# Editing a minibinder against an Alistipes four helix bundle protein

The target is a four helix bundle protein from Alistipes.

Target sequence: MSKCNAEFVETIFGLMFETFWMAPYDPRRSDPVMACFERRARYASALLGKTKLASATEAQLYELRKAVADLEESVQWIGGSGLFPRADCTEALERVRRIRGVLAERRGVAAK

Starting binder: QMFREFSPEVREAARRVEDAYLRNGFDDVERLRELVEELRRAARDSGDRRAARLAEEALEILREAA

Modelled complex:
């Protein structure tokens, strides 16, 4: 059975993205701000799983930082929407900002 | 209902796994395994069956990646 970075990332980082997890019948699931968040969260997760951070080039780090910055923007929109309690939105924003901070500290490795 | 309600211990353990992955990816699989085992323990201790199952799945992935 194949195991890969993406599968691990989806399993572990899904705990963070589940901050806004909702039951299938929750009317908030149909709000466009949640659809945008889901798309951006899946994209960021896929990039995190495909990228070996220790050997990432500057181009790869740029794409990761952009994906996580876009995700942060989406969390801010959710925070302004009134769909969730303020504490949950604050926690979600804090977690995304932590990921951005780690990515901002890294420098790319020259491609060989 | 909101979404995911983790105990503080589970949240902290998950954060440590995330930080280790963001720092080193899969270059230090043993460290990731140690931290995911701590996540599983925290989940079991707090009765969070879903977090425990997620940690067990992650451990299986790590065993095959090593």
């Amino acid at each position: 059975m194949s195991k890969c970075n993406a599968e691990f990332v989806e399993t572990i980082f899904g705990l963070m993205f589940e901050t806004f997890w909702m039951a299938p019948y929750d009317p908030r699931r149909s709000d466009p701000v949640m659809a945008c968040f889901e798309r951006r969260a899946r994209y960021a997760s896929a990039l995190l799983g495909k990228t070996k951070l220790a050997s990432a080039t500057e181009a790869q780090l740029y794409e990761l930082r952009k994906a996580v910055a876009d995700l942060e923007e989406s969390v801010q929109w959710i925070g302004g929407s009134g769909l969730f309690p303020r504490a949950d939105c604050t926690e979600a924003l804090e977690r995304v900002r932590r990921i951005r901070g780690v990515l901002a500290e890294r420098r790319g490795v020259a491609a060989k | 209902q909101m979404f995911r309600e983790f105990s503080p211990e589970v949240r902290e353990a998950a954060r440590r796994v995330e930080d280790a992955y963001l720092r080193n990816g899969f270059d230090d699989v043993e460290r990731l395994r140690e931290l995911v085992e701590e996540l599983r323990r925290a989940a079991r201790d707090s009765g969070d069956r879903r977090a425990a199952r997620l940690a067990e799945e992650a451990l299986e992935i790590l065993r095959e990646a090593a």

All structures and effects described here come from computer predictions, with nothing measured experimentally.

## Step 1: F3→Q

F3→Q is predicted to leave binding to the target unchanged. The binder cannot be placed reliably with either side chain at this loop position, so there are no contacts to interpret. The starting design remains the template, the best design so far, on which each edit is made.

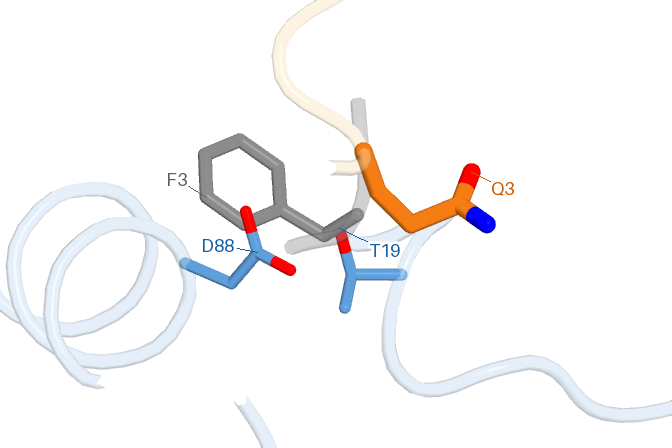
F3→Q near target T19 and D88, with the old binder laid onto the new pose, the old side chain in gray, the new one in orange and target residues in blue. Throughout, dashed lines are the polar contacts of just the one model drawn; a bond that most other predictions lack is treated as absent in the text.

## Step 2: F3→E/L54→E

In this binder, F3→E/L54→E does not alter predicted binding. In the variant, binder E3 has no consistent partner, while E54 on helix 3 lies against target T11 and L15. These contacts bring no evident advantage, and the template stays.

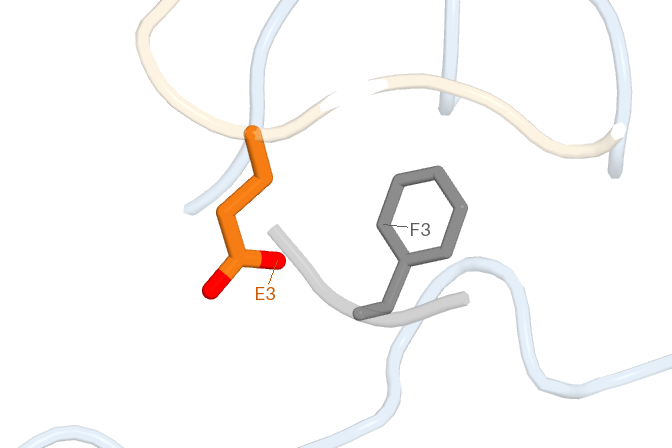
F3→E, with the old binder laid onto the new pose and no target residue near enough to draw.

## Step 3: R50→V

The R50→V substitution is neutral with respect to predicted affinity. The short valine on helix 3 makes no lasting contact with the target. The template's own placement is uncertain, so this says little about the arginine, which is retained.

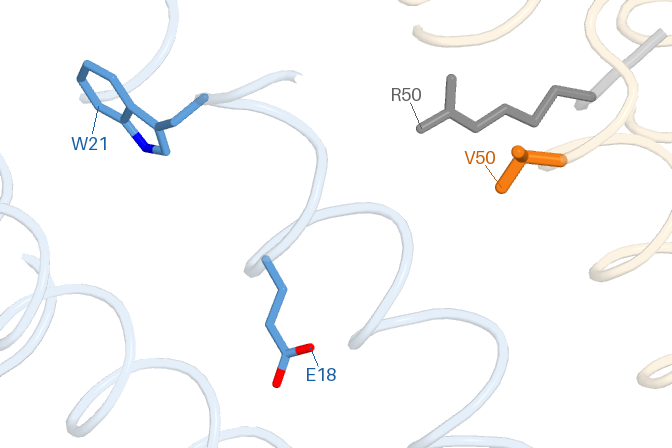
R50→V with target E18 and W21.

## Step 4: F6→M

F6→M leaves modelled binding as it was. A flexible hydrophobic side chain replaces an aromatic one in the binder's opening loop, but neither version settles into a dependable position on the target. F6 stays.

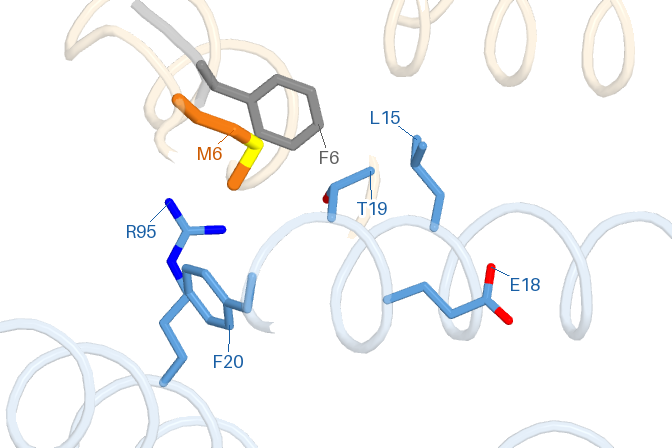
F6→M with target L15, E18, T19, F20 and R95.

## Step 5: E57→D

In this binder, E57→D makes no real difference to computed binding. Aspartate keeps the negative charge on helix 3 with a shorter reach, and only grazes target T11. The edit is dropped.

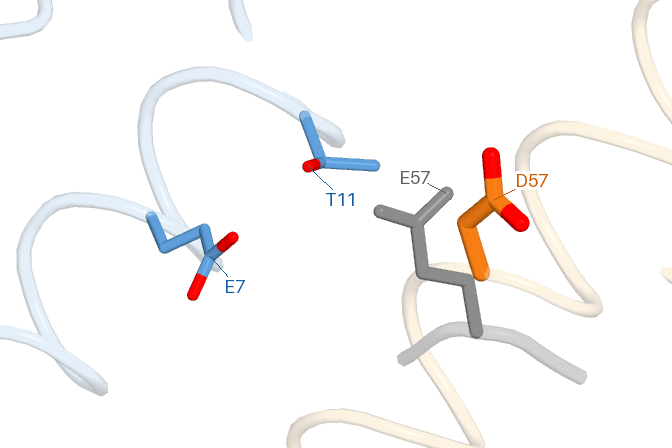
E57→D with target E7 and T11.

## Step 6: E64→R

The E64→R substitution enhances predicted affinity for the target. Where the template had no reliable placement, binder R64 on helix 3 now forms a salt bridge with target E7. Reversing the charge plausibly turns a repulsion into an attraction that helps locate the binder. This variant becomes the template.

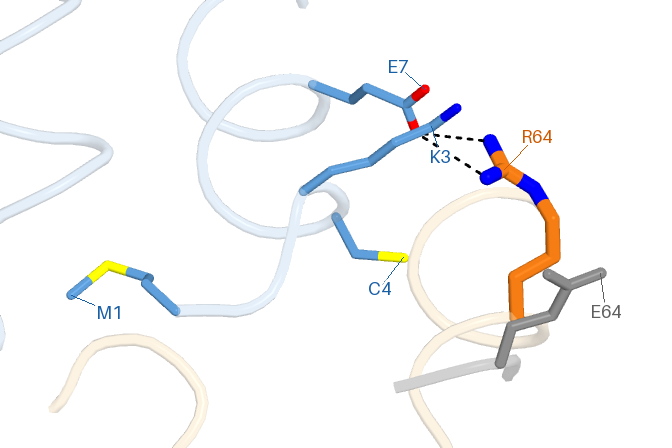
E64→R with target M1, K3, C4 and E7.

## Step 7: L54→R/L62→G

L54→R/L62→G greatly weakens predicted binding. In the template, these helix 3 leucines rest against target L15 and F8, respectively, whereas the variant has no trustworthy placement. Arginine brings charge to a hydrophobic contact, and glycine removes a side chain and tends to loosen helices. Either could be responsible, and both leucines stay.

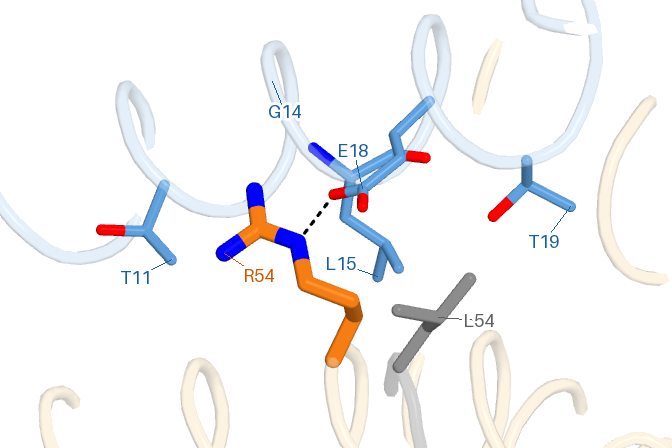
L54→R with target T11, G14, L15, E18 and T19.

## Step 8: E18→S/F26→Y

In this binder, E18→S/F26→Y sharply reduces modelled binding. Binder E18 on helix 1 had touched target F13 and formed a salt bridge with target R98, while the loop residue F26 sat against target C4, N5 and F8. The variant's position becomes uncertain. Serine cannot supply the charge, and tyrosine's hydroxyl may be hard to accommodate, but the two effects cannot be separated. Neither edit is kept.

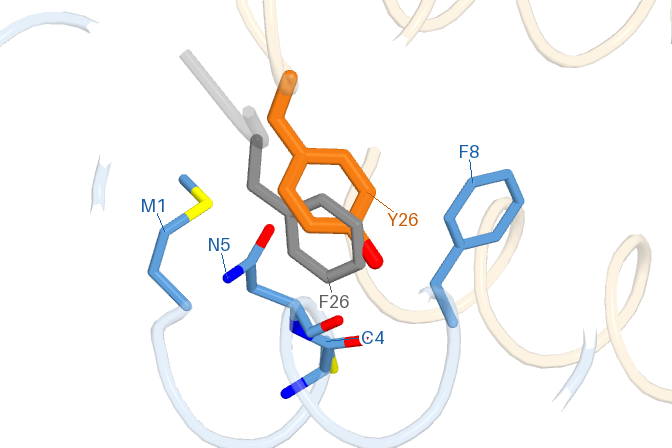
F26→Y with target M1, C4, N5 and F8.

## Step 9: M2→V/F3→I

The M2→V/F3→I pair is about neutral for predicted affinity. Binder M2 and F3 had touched target W21 and T19, respectively, and their smaller, branched replacements find no steady partners. These loop contacts therefore seem to contribute little. The template is unchanged.

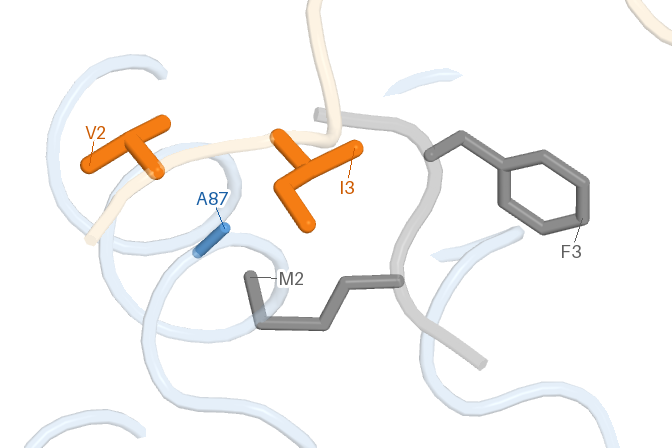
M2→V/F3→I with target A87, the old binder laid onto the new pose.

## Step 10: F26→L/E57→R

F26→L/E57→R strengthens predicted binding. Binder L26 meets the same target residues as the phenylalanine did, C4, N5 and F8, so an aromatic ring is not required there. Binder R57 keeps the glutamate's contact with target T11 and adds a hydrogen bond to it. A better-fitting leucine or the new bond could explain the gain, and both edits enter the template.

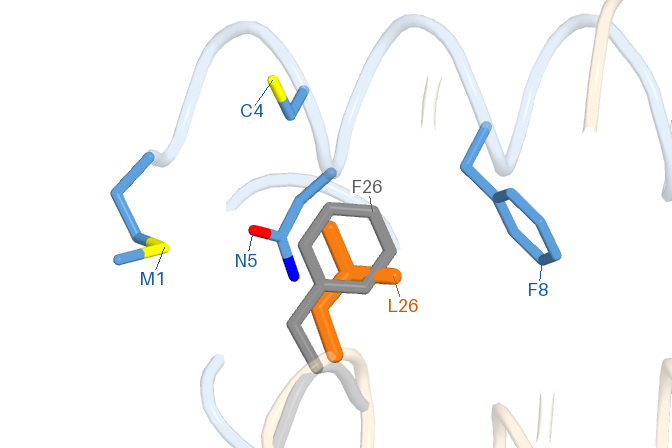
F26→L with target M1, C4, N5 and F8.

## Step 11: D19→F/L26→Y

In this binder, D19→F/L26→Y greatly reduces computed binding, and the variant cannot be placed with confidence. Phenylalanine cannot replace the salt bridge from binder D19, on helix 1, to target R98. Tyrosine again goes into the site beside target C4, N5 and F8. As in step 8, Y26 arrives together with the loss of an acid facing R98, so the cause remains ambiguous. The template stays.

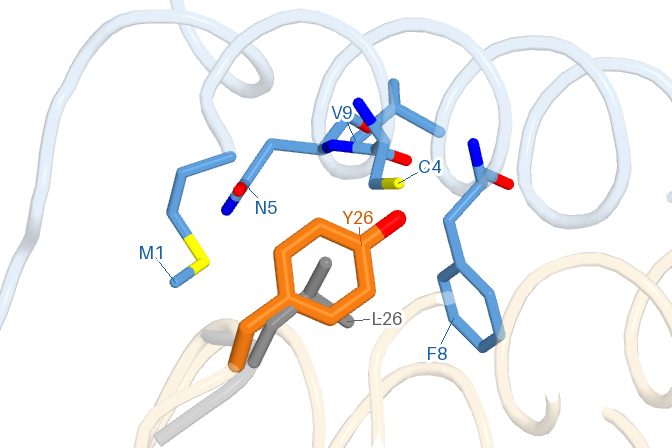
L26→Y with target M1, C4, N5, F8 and V9, the variant laid onto the earlier design's pose.

## Step 12: L32→F

The L32→F substitution markedly reduces predicted affinity. Both side chains reach target F8 from helix 2, but with phenylalanine, binder L22 loses target L48 and binder L26 loses target C4. The larger ring probably crowds the site and displaces its neighbours. L32 is retained.

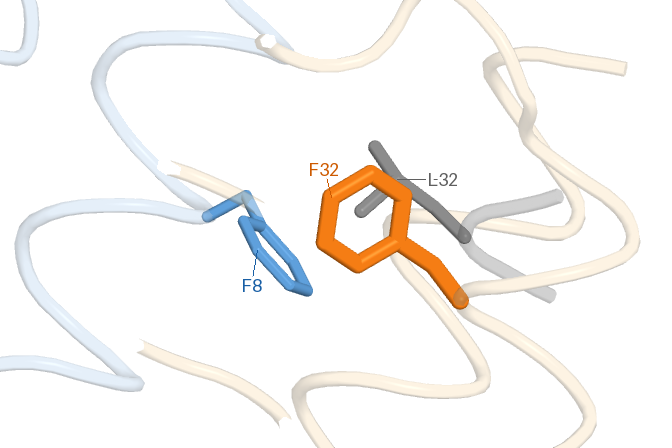
L32→F with target F8.

## Step 13: A14→L

A14→L greatly strengthens predicted binding. The alanine on helix 1 made no consistent contact, whereas leucine reaches target I12, probably filling a hydrophobic gap. The interface also adjusts farther away: binder Y21 gains target L53, binder D27 gains target A54, and binder L22 exchanges target L48 for L103. L14 joins the template.

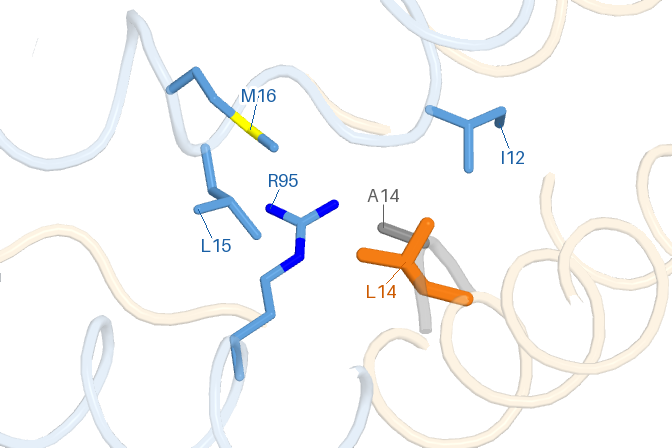
A14→L with target I12, L15, M16 and R95.

## Step 14: A58→G

In this binder, A58→G sharply reduces modelled binding. The alanine's methyl group on helix 3 fits against target F8 and I12, while glycine only brushes F8 and T11. Binder R4 gains target D88, but binder L14 loses target I12, and binder L22 loses both target L103 and a backbone hydrogen bond with target R106. A cavity, a more flexible helix or both could spread the damage this far. A58 stays.

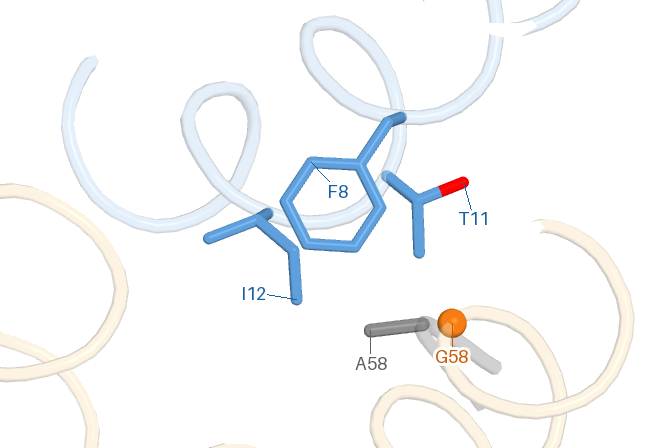
A58→G with target F8, T11 and I12.

## Step 15: L14→M/Y21→E

The L14→M/Y21→E pair greatly lowers predicted affinity. On helix 1, binder M14 touches target L15 instead of I12. Binder Y21 had lain against target F8, V9, F13 and L53, with hydrogen bonds to target N5 and the backbone of L48. Glutamate keeps only F8 and V9, putting a charge in hydrophobic surroundings.

Binder E18 and L22 also lose target F13, and L22 loses target V102. New contacts from binder R11, L22 and R50 to target E91, L48 and W21, respectively, do not compensate. The missing tyrosine is a plausible main cause, but neither edit is tested alone, and both are dropped.

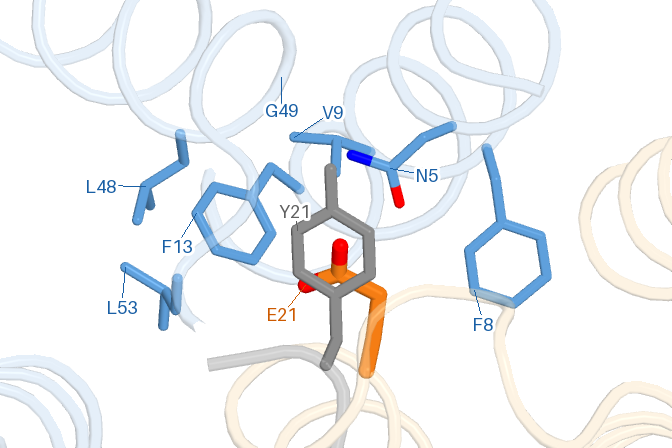
Y21→E with target N5, F8, V9, F13, L48, G49 and L53.

## Step 16: R49→P

R49→P strengthens predicted binding. Neither residue makes steady contact with the target, and the gain of a contact between binder R4 and target D88 does not clearly explain the result. Proline is often well accommodated near the start of a helix and may steady helix 3 here. P49 is carried into the template.

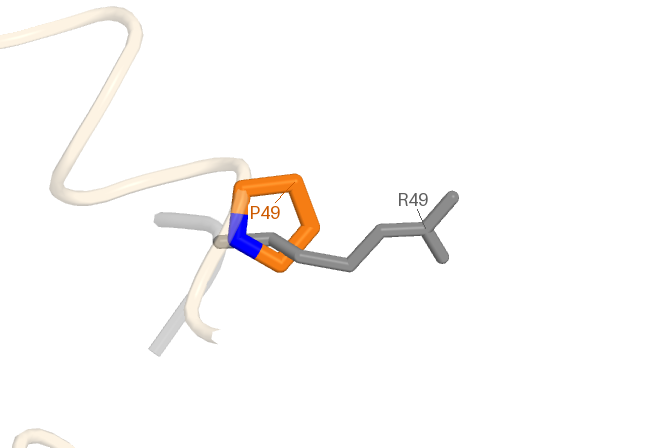
R49→P, with no target residue near enough to draw.

## Step 17: L32→G

In this binder, L32→G greatly reduces computed binding. Glycine gives up the contact with target F8. Binder F3 and F6 pick up target L15, while binder R4 loses target E91. Taken with step 12, this suggests that size matters at binder position 32, where phenylalanine crowds and glycine leaves a hole. The leucine stays.

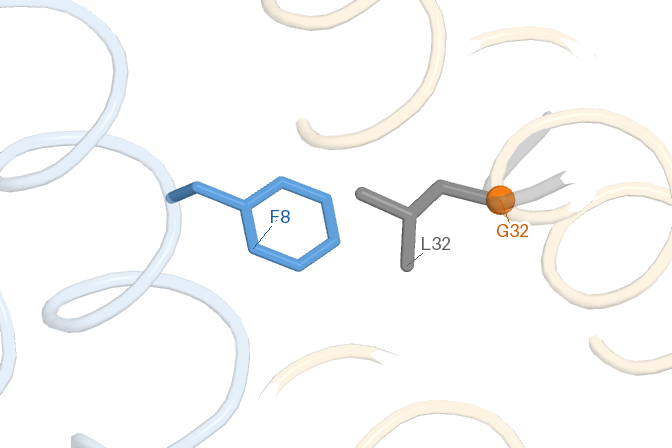
L32→G with target F8.

## Step 18: R57→A

The R57→A substitution is roughly neutral for predicted affinity. In the current template, binder R57 lies against target T11 without the earlier hydrogen bond, and alanine makes only glancing contact. The long side chain seems dispensable, which hints that L26 mattered more in step 10, although the template has changed since then. R57 is retained.

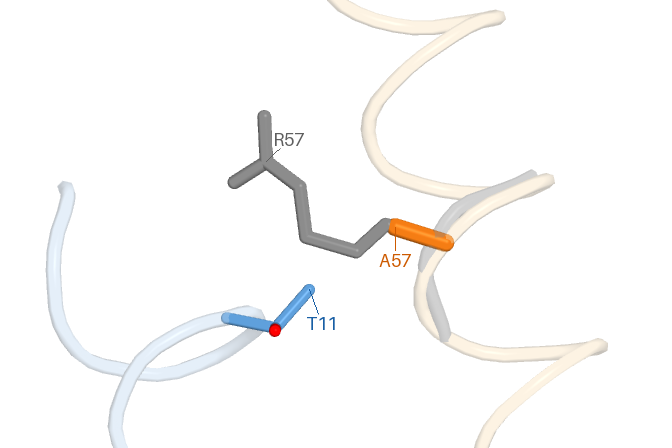
R57→A with target T11.

## Step 19: R50→F

R50→F weakens predicted binding. Binder R50 forms a salt bridge with target E18, which phenylalanine trades for contact with target L15. Binder F6 and L54 also gain target L15, and binder R4 loses target A87. The added hydrophobic contact apparently cannot repay the lost charge pair. Valine was neutral here in step 3, but that template had no settled placement to lose. R50 stays.

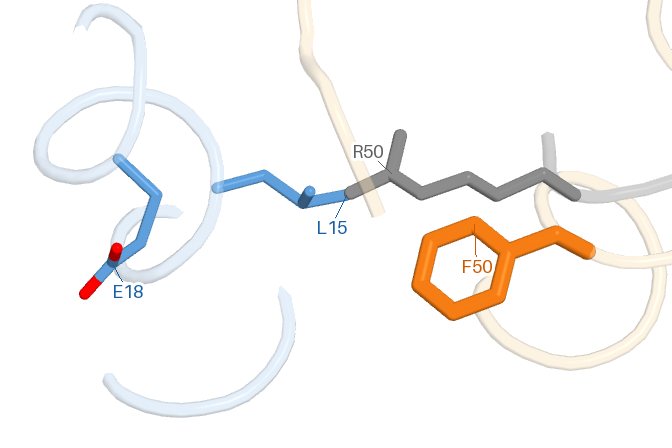
R50→F with target L15 and E18.

## The final design

The best design overall is the template from step 16, carrying A14→L/F26→L/R49→P/E57→R/E64→R. Its predicted binding is far better than that of the starting design, and its interface is modelled with confidence.

Final binder: QMFREFSPEVREALRRVEDAYLRNGLDDVERLRELVEELRRAARDSGDPRAARLAERALEILRRAA

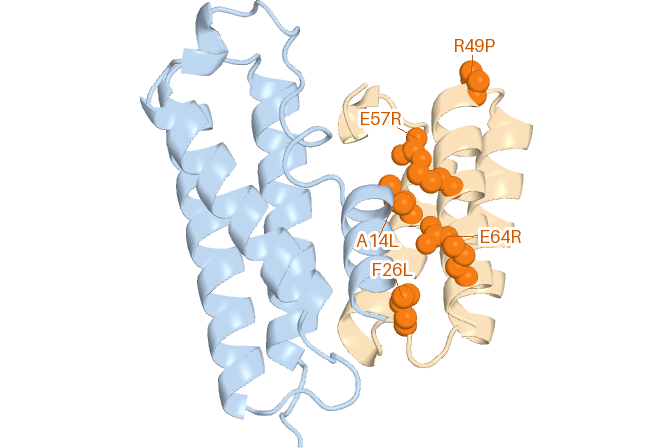
The whole final complex, with the target in pale blue, the binder in pale orange and side chains that differ from the start as orange spheres.

## What this target wants from a binder

The predictions favor closely fitted hydrophobic side chains around target F8, I12 and F13. Single edits give the clearest support to binder L14 against I12, L32 against F8, and the small A58 against both. Binder V17, L26, I61 and L62 complete the cover over F8, and Y21 supplies both an aromatic surface and hydrogen bonds. Binder L22 extends the patch to target I99, V102 and L103. These other positions are supported only by contacts or paired edits.

Around this core, the predictions favor complementary charges: binder R64 opposite target E7, binder R50 opposite target E18, and, less directly tested, binder E18 and D19 opposite target R98. Proline is favored at binder position 49, apparently for an indirect reason, while positions 2, 3 and 57 look tolerant.

The predictions argue against glycine at binder positions 32 and 58, extra bulk at 32, and trading the salt bridge at 50 for an aromatic ring. Tyrosine at 26, glutamate at 21 and glycine at 62 also deserve caution, although each appears only alongside another edit.